Designing a nanobody against a Polarella glacialis B30.2/SPRY protein

The target is a B30.2/SPRY domain-containing protein from Polarella glacialis.

Target sequence, possibly a single domain of the protein: MEVGTYMWGFKIHTLKNNHWVFLGVIASQRPGDNSYNDPSSYGWACGGADSSGRCMAFQKGVNMPSHGGWSGFQEGDDVTMQLNVDSGVLRMKVARLPQTVFHFTGLDQATPWRVHVNLFSSEDKVELLSAGQF

Starting nanobody, numbered sequentially rather than by an antibody scheme: QVQLQESGGGLVQPGGSLRLSCSASGSIADIFSVGWYRQALGKQRELVANIFLDGIAEYIDSVKGRFTISRDNAKNMVYLQMNSLKPEDTAVYFCNAMDFSVRGRLRIIHYWGQGTQVTVSS

The predicted pose of the binder on its target:
Amino acid sequence: MEVGTYMWGFKIHTLKNNHWVFLGVIASQRPGDNSYNDPSSYGWACGGADSSGRCMAFQKGVNMPSHGGWSGFQEGDDVTMQLNVDSGVLRMKVARLPQTVFHFTGLDQATPWRVHVNLFSSEDKVELLSAGQF
Amino acid sequence: QVQLQESGGGLVQPGGSLRLSCSASGSIADIFSVGWYRQALGKQRELVANIFLDGIAEYIDSVKGRFTISRDNAKNMVYLQMNSLKPEDTAVYFCNAMDFSVRGRLRIIHYWGQGTQVTVSS
């Protein structure tokens, strides 16, 4: 994703209690094992055992607790994301949460962005959905 | 589901101002983005401005500082204030609402108004 506006979705098929998932974007070609901490990483996560861990939002790989009232993913969620590369804005909407869009600003465009997912358990399943034709 | 109707177009001299209004027949309070596109004679329809549920507006470079978009979710209205109009702003302006549906795949859904003519000429 180098110029323009991109939209994609995720379906969270399985997300067991207290499990962690990250959904977002990254620009690094070879991020480490904890890629959500990469300085190019932006996204939202269903956190750990406490409420602050369930409200994780990563800006430049740094956890920003309670960002925008983010309350975490649930099994069965439909998630849509939009990236405007030219303005540096990443948006997320979860169908379960009406009238709510979460966002980051200031995404630098020095390198191409890629959709990025972290699953911390092999028991969980997330499906990437590309935009359909009209 | 959503029907859009534009108003406020017309003829204006260069440097003049117009305010476009868009009335929606259904609620726009949960619509991901609402905005304005324009189509000049012989050209493809282009985005002018969007405003999203997060309240952030986005503009194409040629209108930044001259145009202001707003949305009133309670009244189901979208507005475009156009100042310092130039002949190159001449086009049919379309109100747009964009949302999506996820059912096995991501579907992008656009709702369009019929358009209102804006003409900027000396």

All structures and outcomes here are computed predictions, plausible but untested by experiment.

1. What happens when the starting binder has arginine in place of both Asp54 and Gly104? Prediction: The modelled interface deteriorates sharply, and the mutant has no reliable placement. Asp54, in CDR2, makes a salt bridge with target Arg91 and a hydrogen bond to target His103, whereas Gly104, in CDR3, only grazes the target. A positive charge facing Arg91 is the likelier culprit.

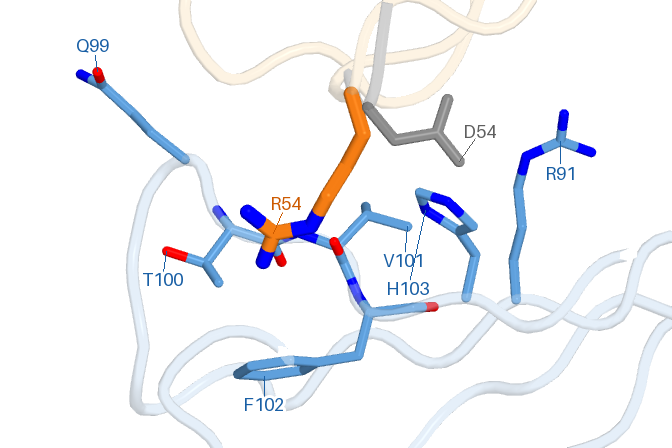
Arginine (orange) in place of Asp54 (gray), overlaid on the earlier pose, with target residues including Arg91 and His103 in blue. In every panel, a dashed line is a polar contact in that particular model; some don't hold up in repeat predictions, and the text doesn't count them.

2. How does the binder fare with tryptophan in place of Leu53 and phenylalanine in place of Ile108? Prediction: A large loss, leaving the binding geometry uncertain. Leu53, in CDR2, rests against target Lys93, Gln99 and Val101, and Ile108, in CDR3, against target Met7 and Phe134. The rings may fit poorly where branched side chains sit, though either mutation could be responsible.

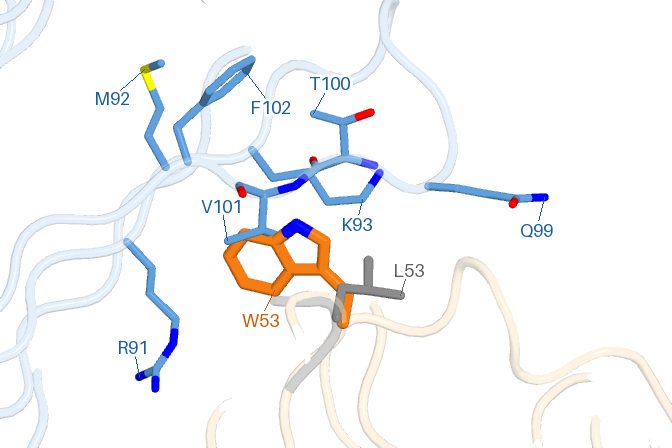
Tryptophan in place of Leu53, overlaid on the earlier pose, near target Lys93, Gln99 and Val101.

3. What about tyrosine in place of both Ile56 and Val102? Prediction: The modelled interface deteriorates greatly. Ile56, in CDR2, originally lies against target His103, and Val102, in CDR3, against target Asp78. Bulkier side chains may crowd these spots, but there is no dependable mutant structure to confirm it.

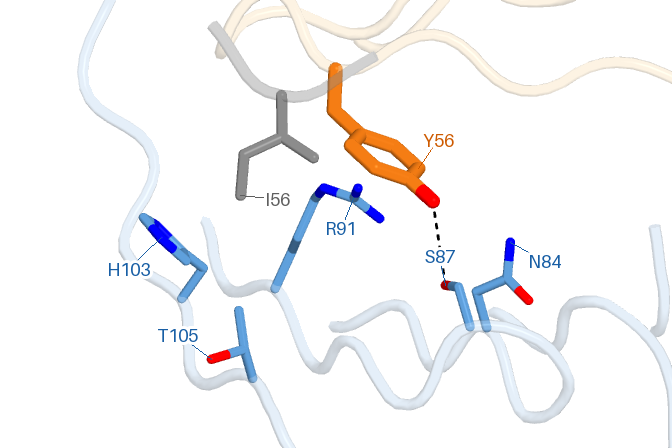
Tyrosine in place of Ile56, with target Arg91, His103 and Thr105.

4. What follows from arginine in place of Ala29 and serine in place of Asp30, both in CDR1? Prediction: The modelled interface improves, and this mutant becomes the current lead. Arg29 keeps alanine's contact with target Gln99. Ser30 touches target Pro98, giving up aspartate's salt bridge to target Lys93 and hydrogen bond to the Gln99 backbone. Binder Leu53 also leaves Gln99. Those interactions appear dispensable, but the contacts do not explain the gain.

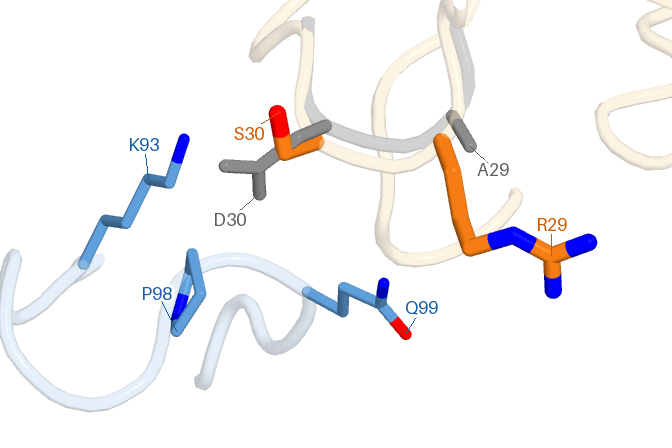
Arginine in place of Ala29 and serine in place of Asp30, with target Lys93, Pro98 and Gln99.

5. How does CDR2 respond to arginine in place of Phe52, glutamate in place of Ile56 and tyrosine in place of Glu58? Prediction: A heavy loss, with no trustworthy arrangement of the complex. In the current lead, Phe52 lies on target Gln82 and Arg91, Ile56 meets target His103, and Glu58 pairs with Arg91 while hydrogen-bonding to target Asn84. Removing that acid and adding a positive charge beside Arg91 is probably unfavorable.

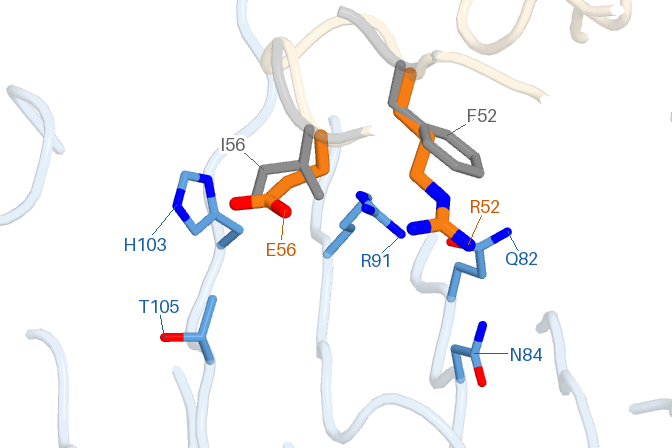
Arginine in place of Phe52 and glutamate in place of Ile56, overlaid on the earlier pose, near target Gln82, Arg91 and His103.

6. What if the binder carries arginine in place of Asp54 and threonine in place of Ile108? Prediction: The modelled interface deteriorates severely, and the mutant cannot be placed with confidence. Asp54's salt bridge to target Arg91 is again forfeited, while threonine offers less nonpolar surface to target Met7 and Phe134. Two losses sharing the charge reversal cast suspicion on it without isolating it.

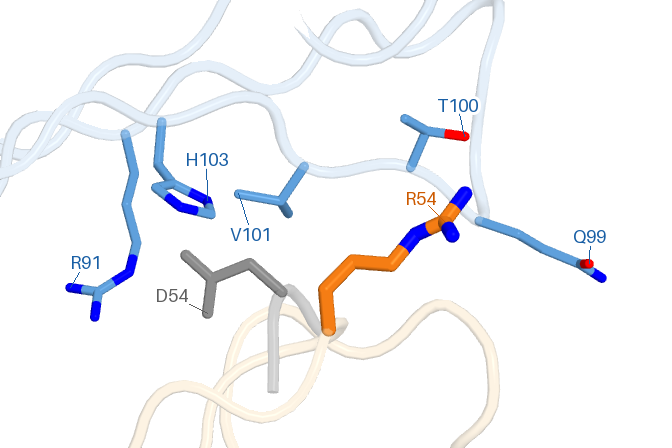
Arginine in place of Asp54, overlaid on the earlier pose, near target Arg91, Val101 and His103.

7. What comes of proline in place of Phe100, leucine in place of Ser101 and glutamine in place of Arg105, all in CDR3? Prediction: A gain, and all three mutations join the current lead. Pro100 retains phenylalanine's contacts with target Met7 and Thr80, while binder positions 101 and 105 have little or no contact before or after. Elsewhere, binder Phe32 reaches target Lys93, and Leu53 regains target Gln99. Proline may steady the loop, though its share of the gain is unknown.

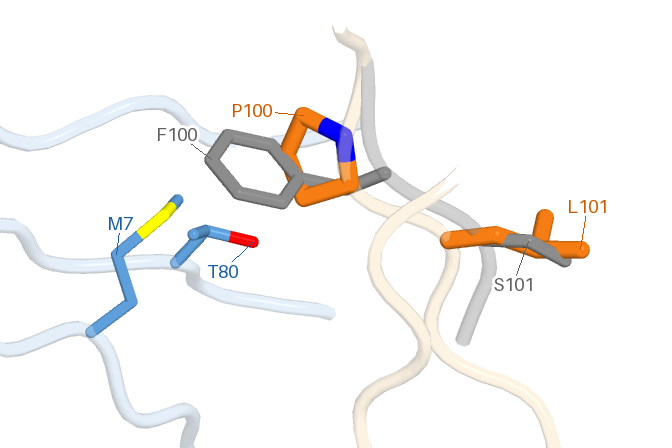
Proline in place of Phe100 and leucine in place of Ser101, with target Met7 and Thr80.

8. And with proline in place of Phe52 and serine in place of Arg103? Prediction: The modelled interface improves, so both mutations are carried forward. Pro52 lets go of target Gln82 but stays against target Arg91, which gains packing from binder Asp54 and a hydrogen bond from the backbone of binder Ile56. Binder position 103 has no lasting contact in either form. CDR2 may now settle more closely around Arg91.

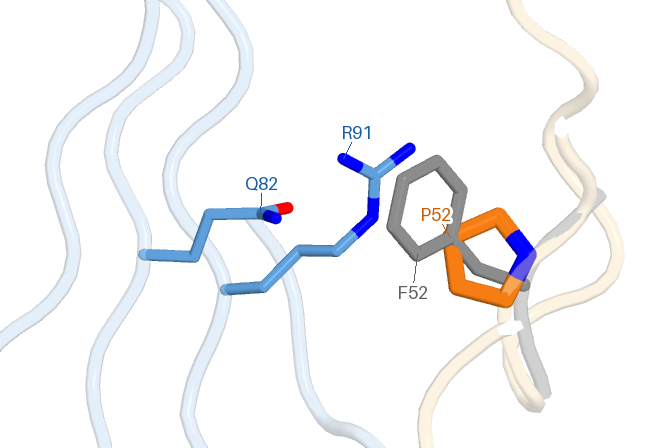
Proline in place of Phe52, with target Gln82 and Arg91.

9. What is the effect of valine in place of Leu53 and arginine in place of Leu106? Prediction: A large loss. Val53 only brushes the target, where leucine sat against target Gln99 and Val101. In CDR3, Arg106 trades packing with target Met7, Trp8 and Ala131 for a backbone-to-backbone hydrogen bond with target Leu129. The binder shifts, finding some new contacts but losing those of Arg29 and Ser30. One or both leucines probably help hold its orientation.

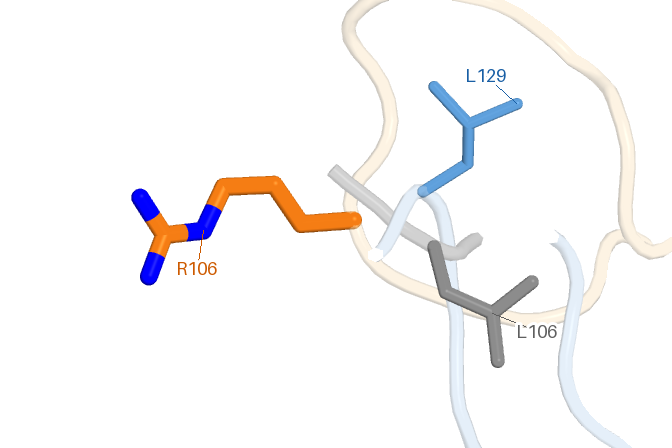
Arginine in place of Leu106, near target Leu129, with the earlier binder overlaid on the new pose.

10. What do methionine in place of Arg29 and asparagine in place of Asp54 bring? Prediction: The modelled interface deteriorates markedly, and no convincing complex emerges. Arg29 had touched target Gln99, while Asp54 had engaged target Arg91, Val101 and His103. Asparagine has aspartate's shape without its charge, so the missing salt bridge is a plausible cause, although methionine may contribute.

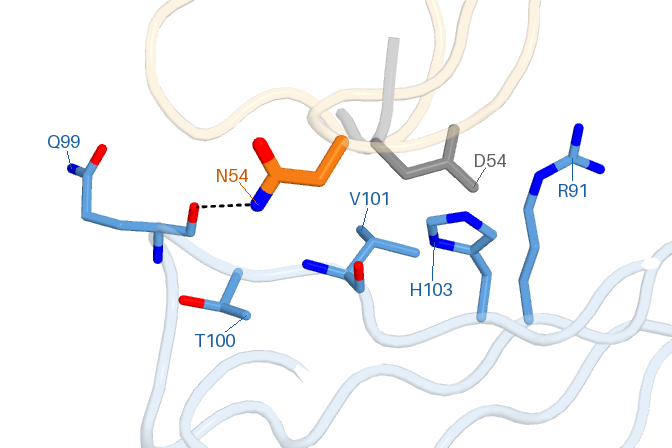
Asparagine in place of Asp54, with target Arg91, Val101 and His103.

11. How does CDR3 do with phenylalanine in place of Leu106 and glutamate in place of Ile108? Prediction: Essentially no change, and the current lead stays. Phe106 keeps leucine's contacts and adds target Gly9, Thr80, Leu129 and Phe134, while Glu108 loses isoleucine's hold on target Met7 and Ala131. The two effects may cancel, or both may be small.

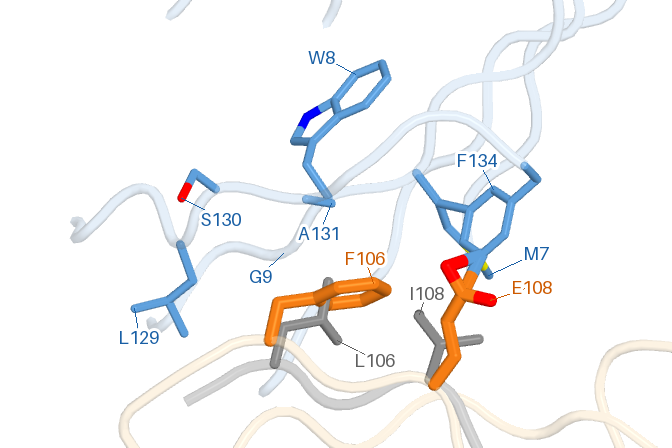
Phenylalanine in place of Leu106 and glutamate in place of Ile108, with target Met7, Trp8, Ala131 and Phe134.

12. What results from phenylalanine in place of Leu53, isoleucine in place of Val102 and serine in place of Gly104? Prediction: A steep loss. Phe53 adds target Thr100 to leucine's contacts, Ile102 parts from target Asp78, and Ser104, like glycine, only skims target Leu129. Despite some new contacts elsewhere, binder Phe32 loses target Arg91 and Val101, and binder Asp99 loses its salt bridge to target Lys93. The added bulk may displace these neighbors.

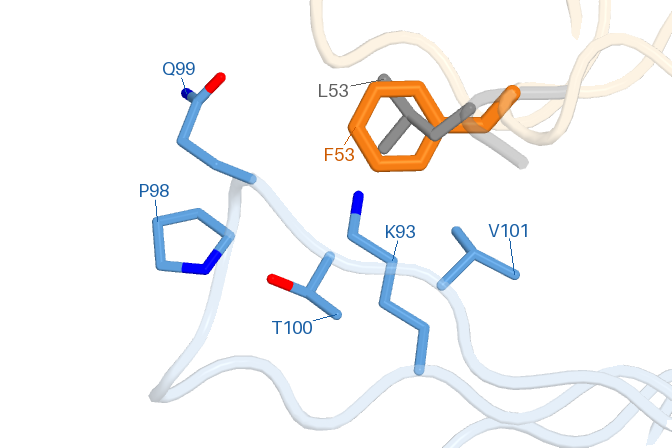
Phenylalanine in place of Leu53, with target Gln99, Thr100 and Val101.

13. What about leucine in place of Phe32, glutamate in place of Asp54 and lysine in place of Pro100? Prediction: The modelled interface deteriorates badly, leaving the mutant's position unresolved. Phe32, in CDR1, had spanned target Met7, Gln82, Arg91, Lys93 and Val101, which leucine may not manage. Glutamate keeps the charge that suits Arg91 but is longer, and lysine removes a rigid residue beside target Thr80. Any of these could matter.

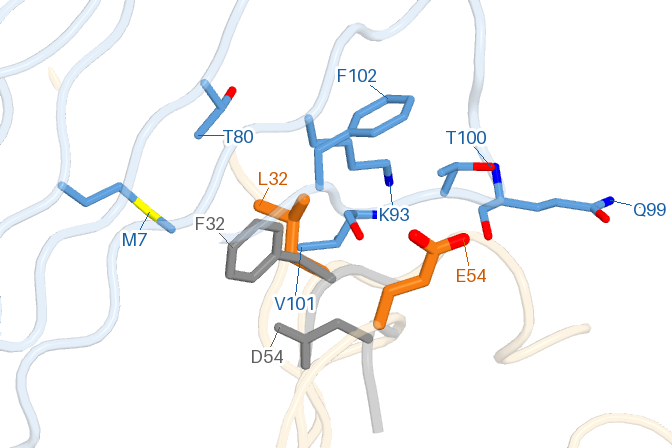
Leucine in place of Phe32 and glutamate in place of Asp54, overlaid on the earlier pose, near target Met7, Lys93 and Val101.

14. What if leucine in place of Phe32 comes with alanine in place of Gly104? Prediction: The loss is again large, with no credible binding geometry. Gly104 hardly meets the target, so suspicion falls on losing Phe32's broad, flat ring. Still, glycine permits backbone shapes that alanine resists, and CDR3 may need one.

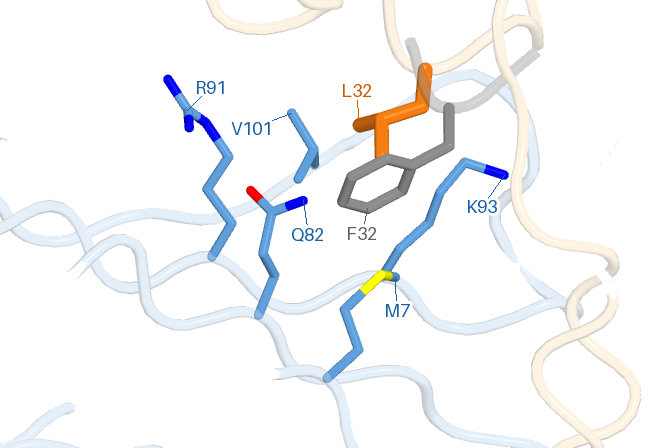
Leucine in place of Phe32, with target Met7, Gln82, Arg91, Lys93 and Val101.

15. How does the binder take lysine in place of both Arg29 and Leu53? Prediction: The modelled interface deteriorates sharply, and the binder's placement becomes doubtful. Both original residues touch target Gln99, and Leu53 also covers target Val101. Lys29 conserves charge, so the likelier problem is Lys53, which puts a positive charge at a partly nonpolar contact near target Lys93.

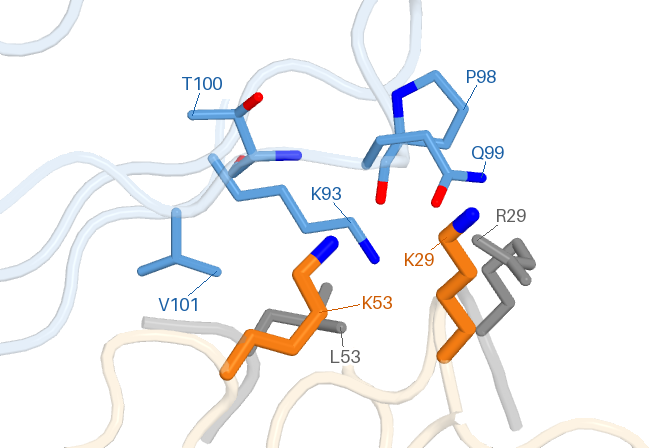
Lysine in place of Arg29 and Leu53, with target Lys93, Gln99 and Val101.

16. What happens with phenylalanine in place of Ile56 and valine in place of Ile108? Prediction: A loss, though a more moderate one. Phe56 keeps its backbone hydrogen bond to target Arg91 but moves from target His103 to Val89 and Thr105, and binder Asp54 loses its packing against Arg91. Val108 exchanges target Met7 and Ala131 for Phe134. The new contacts seem not to repay the old.

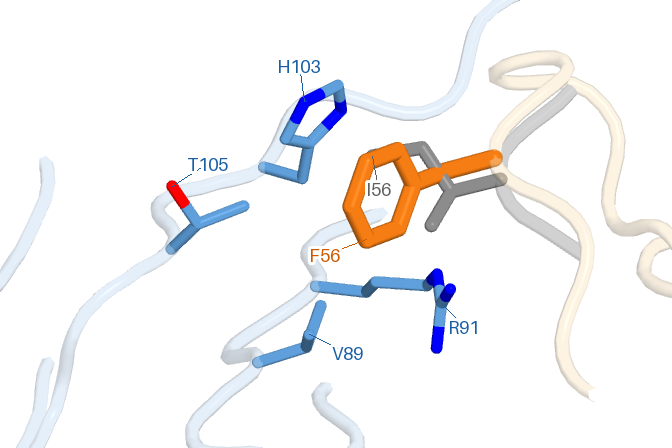
Phenylalanine in place of Ile56, with target Val89, Arg91, His103 and Thr105.

17. What follows from isoleucine in place of Pro52, leucine in place of Pro100 and tyrosine in place of Ile108? Prediction: A large loss. Ile52 still meets target Arg91, and Leu100 keeps target Thr80 while adding Met7, but Tyr108 makes no steady contact. The backbone hydrogen bonds from binder Ser30 to target Lys93 and from binder Ile56 to Arg91 disappear, as does Phe32's contact with Arg91. The prolines may therefore matter through loop shape, though tyrosine could share the blame.

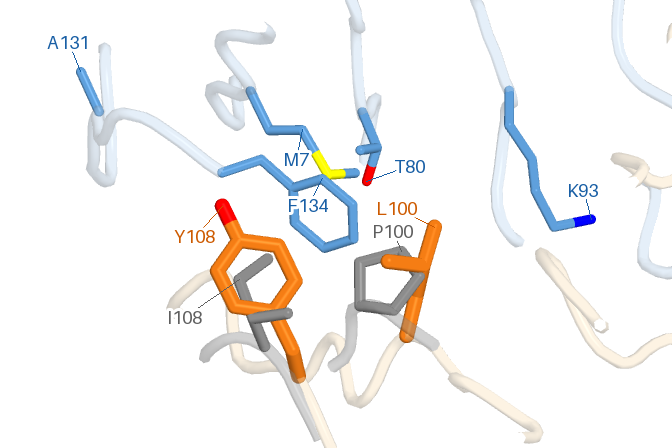
Leucine in place of Pro100 and tyrosine in place of Ile108, with target Met7, Thr80 and Ala131.

The best design overall is mutant 8, which also inherits the mutations of mutants 4 and 7. It shows a large predicted gain over the start, and its interface is modelled with confidence.

Final sequence: QVQLQESGGGLVQPGGSLRLSCSASGSIRSIFSVGWYRQALGKQRELVANIPLDGIAEYIDSVKGRFTISRDNAKNMVYLQMNSLKPEDTAVYFCNAMDPLVSGQLRIIHYWGQGTQVTVSS

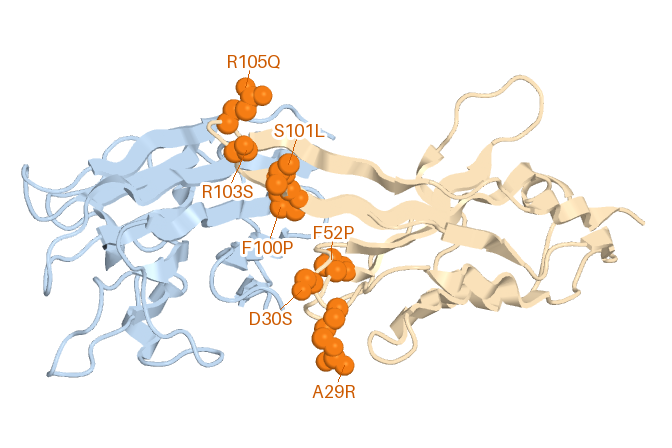
The final complex, with the target pale blue, the binder pale orange and side chains that differ from the start as orange spheres.

What, then, does this target want from a binder? The predictions favor surrounding target Arg91, on a strand, with acids: binder Asp54, which also hydrogen-bonds to target His103, and binder Glu58, which also reaches target Asn84 and Ser87. They favor an aromatic ring at binder position 32 and medium-sized aliphatic side chains at 53 and 56, against target Val101 and His103. Prolines at binder positions 52 and 100 accompany gains, as do Arg29 and Ser30, though none is tested alone. In CDR3, Asp99 pairs with target Lys93, and a hydrophobic residue at 106, leucine or perhaps phenylalanine, covers target Met7, Trp8 and Ala131, with binder Ile108 alongside.

The predictions disfavor new positive charges in CDR2, leucine at binder position 32, aromatic rings at 56, and every replacement tried for Leu53 or Asp54, although each warning rests on combined mutations. Extra contacts at one residue do not ensure a predicted gain, especially when its neighbors lose their hold on target Arg91 and Lys93.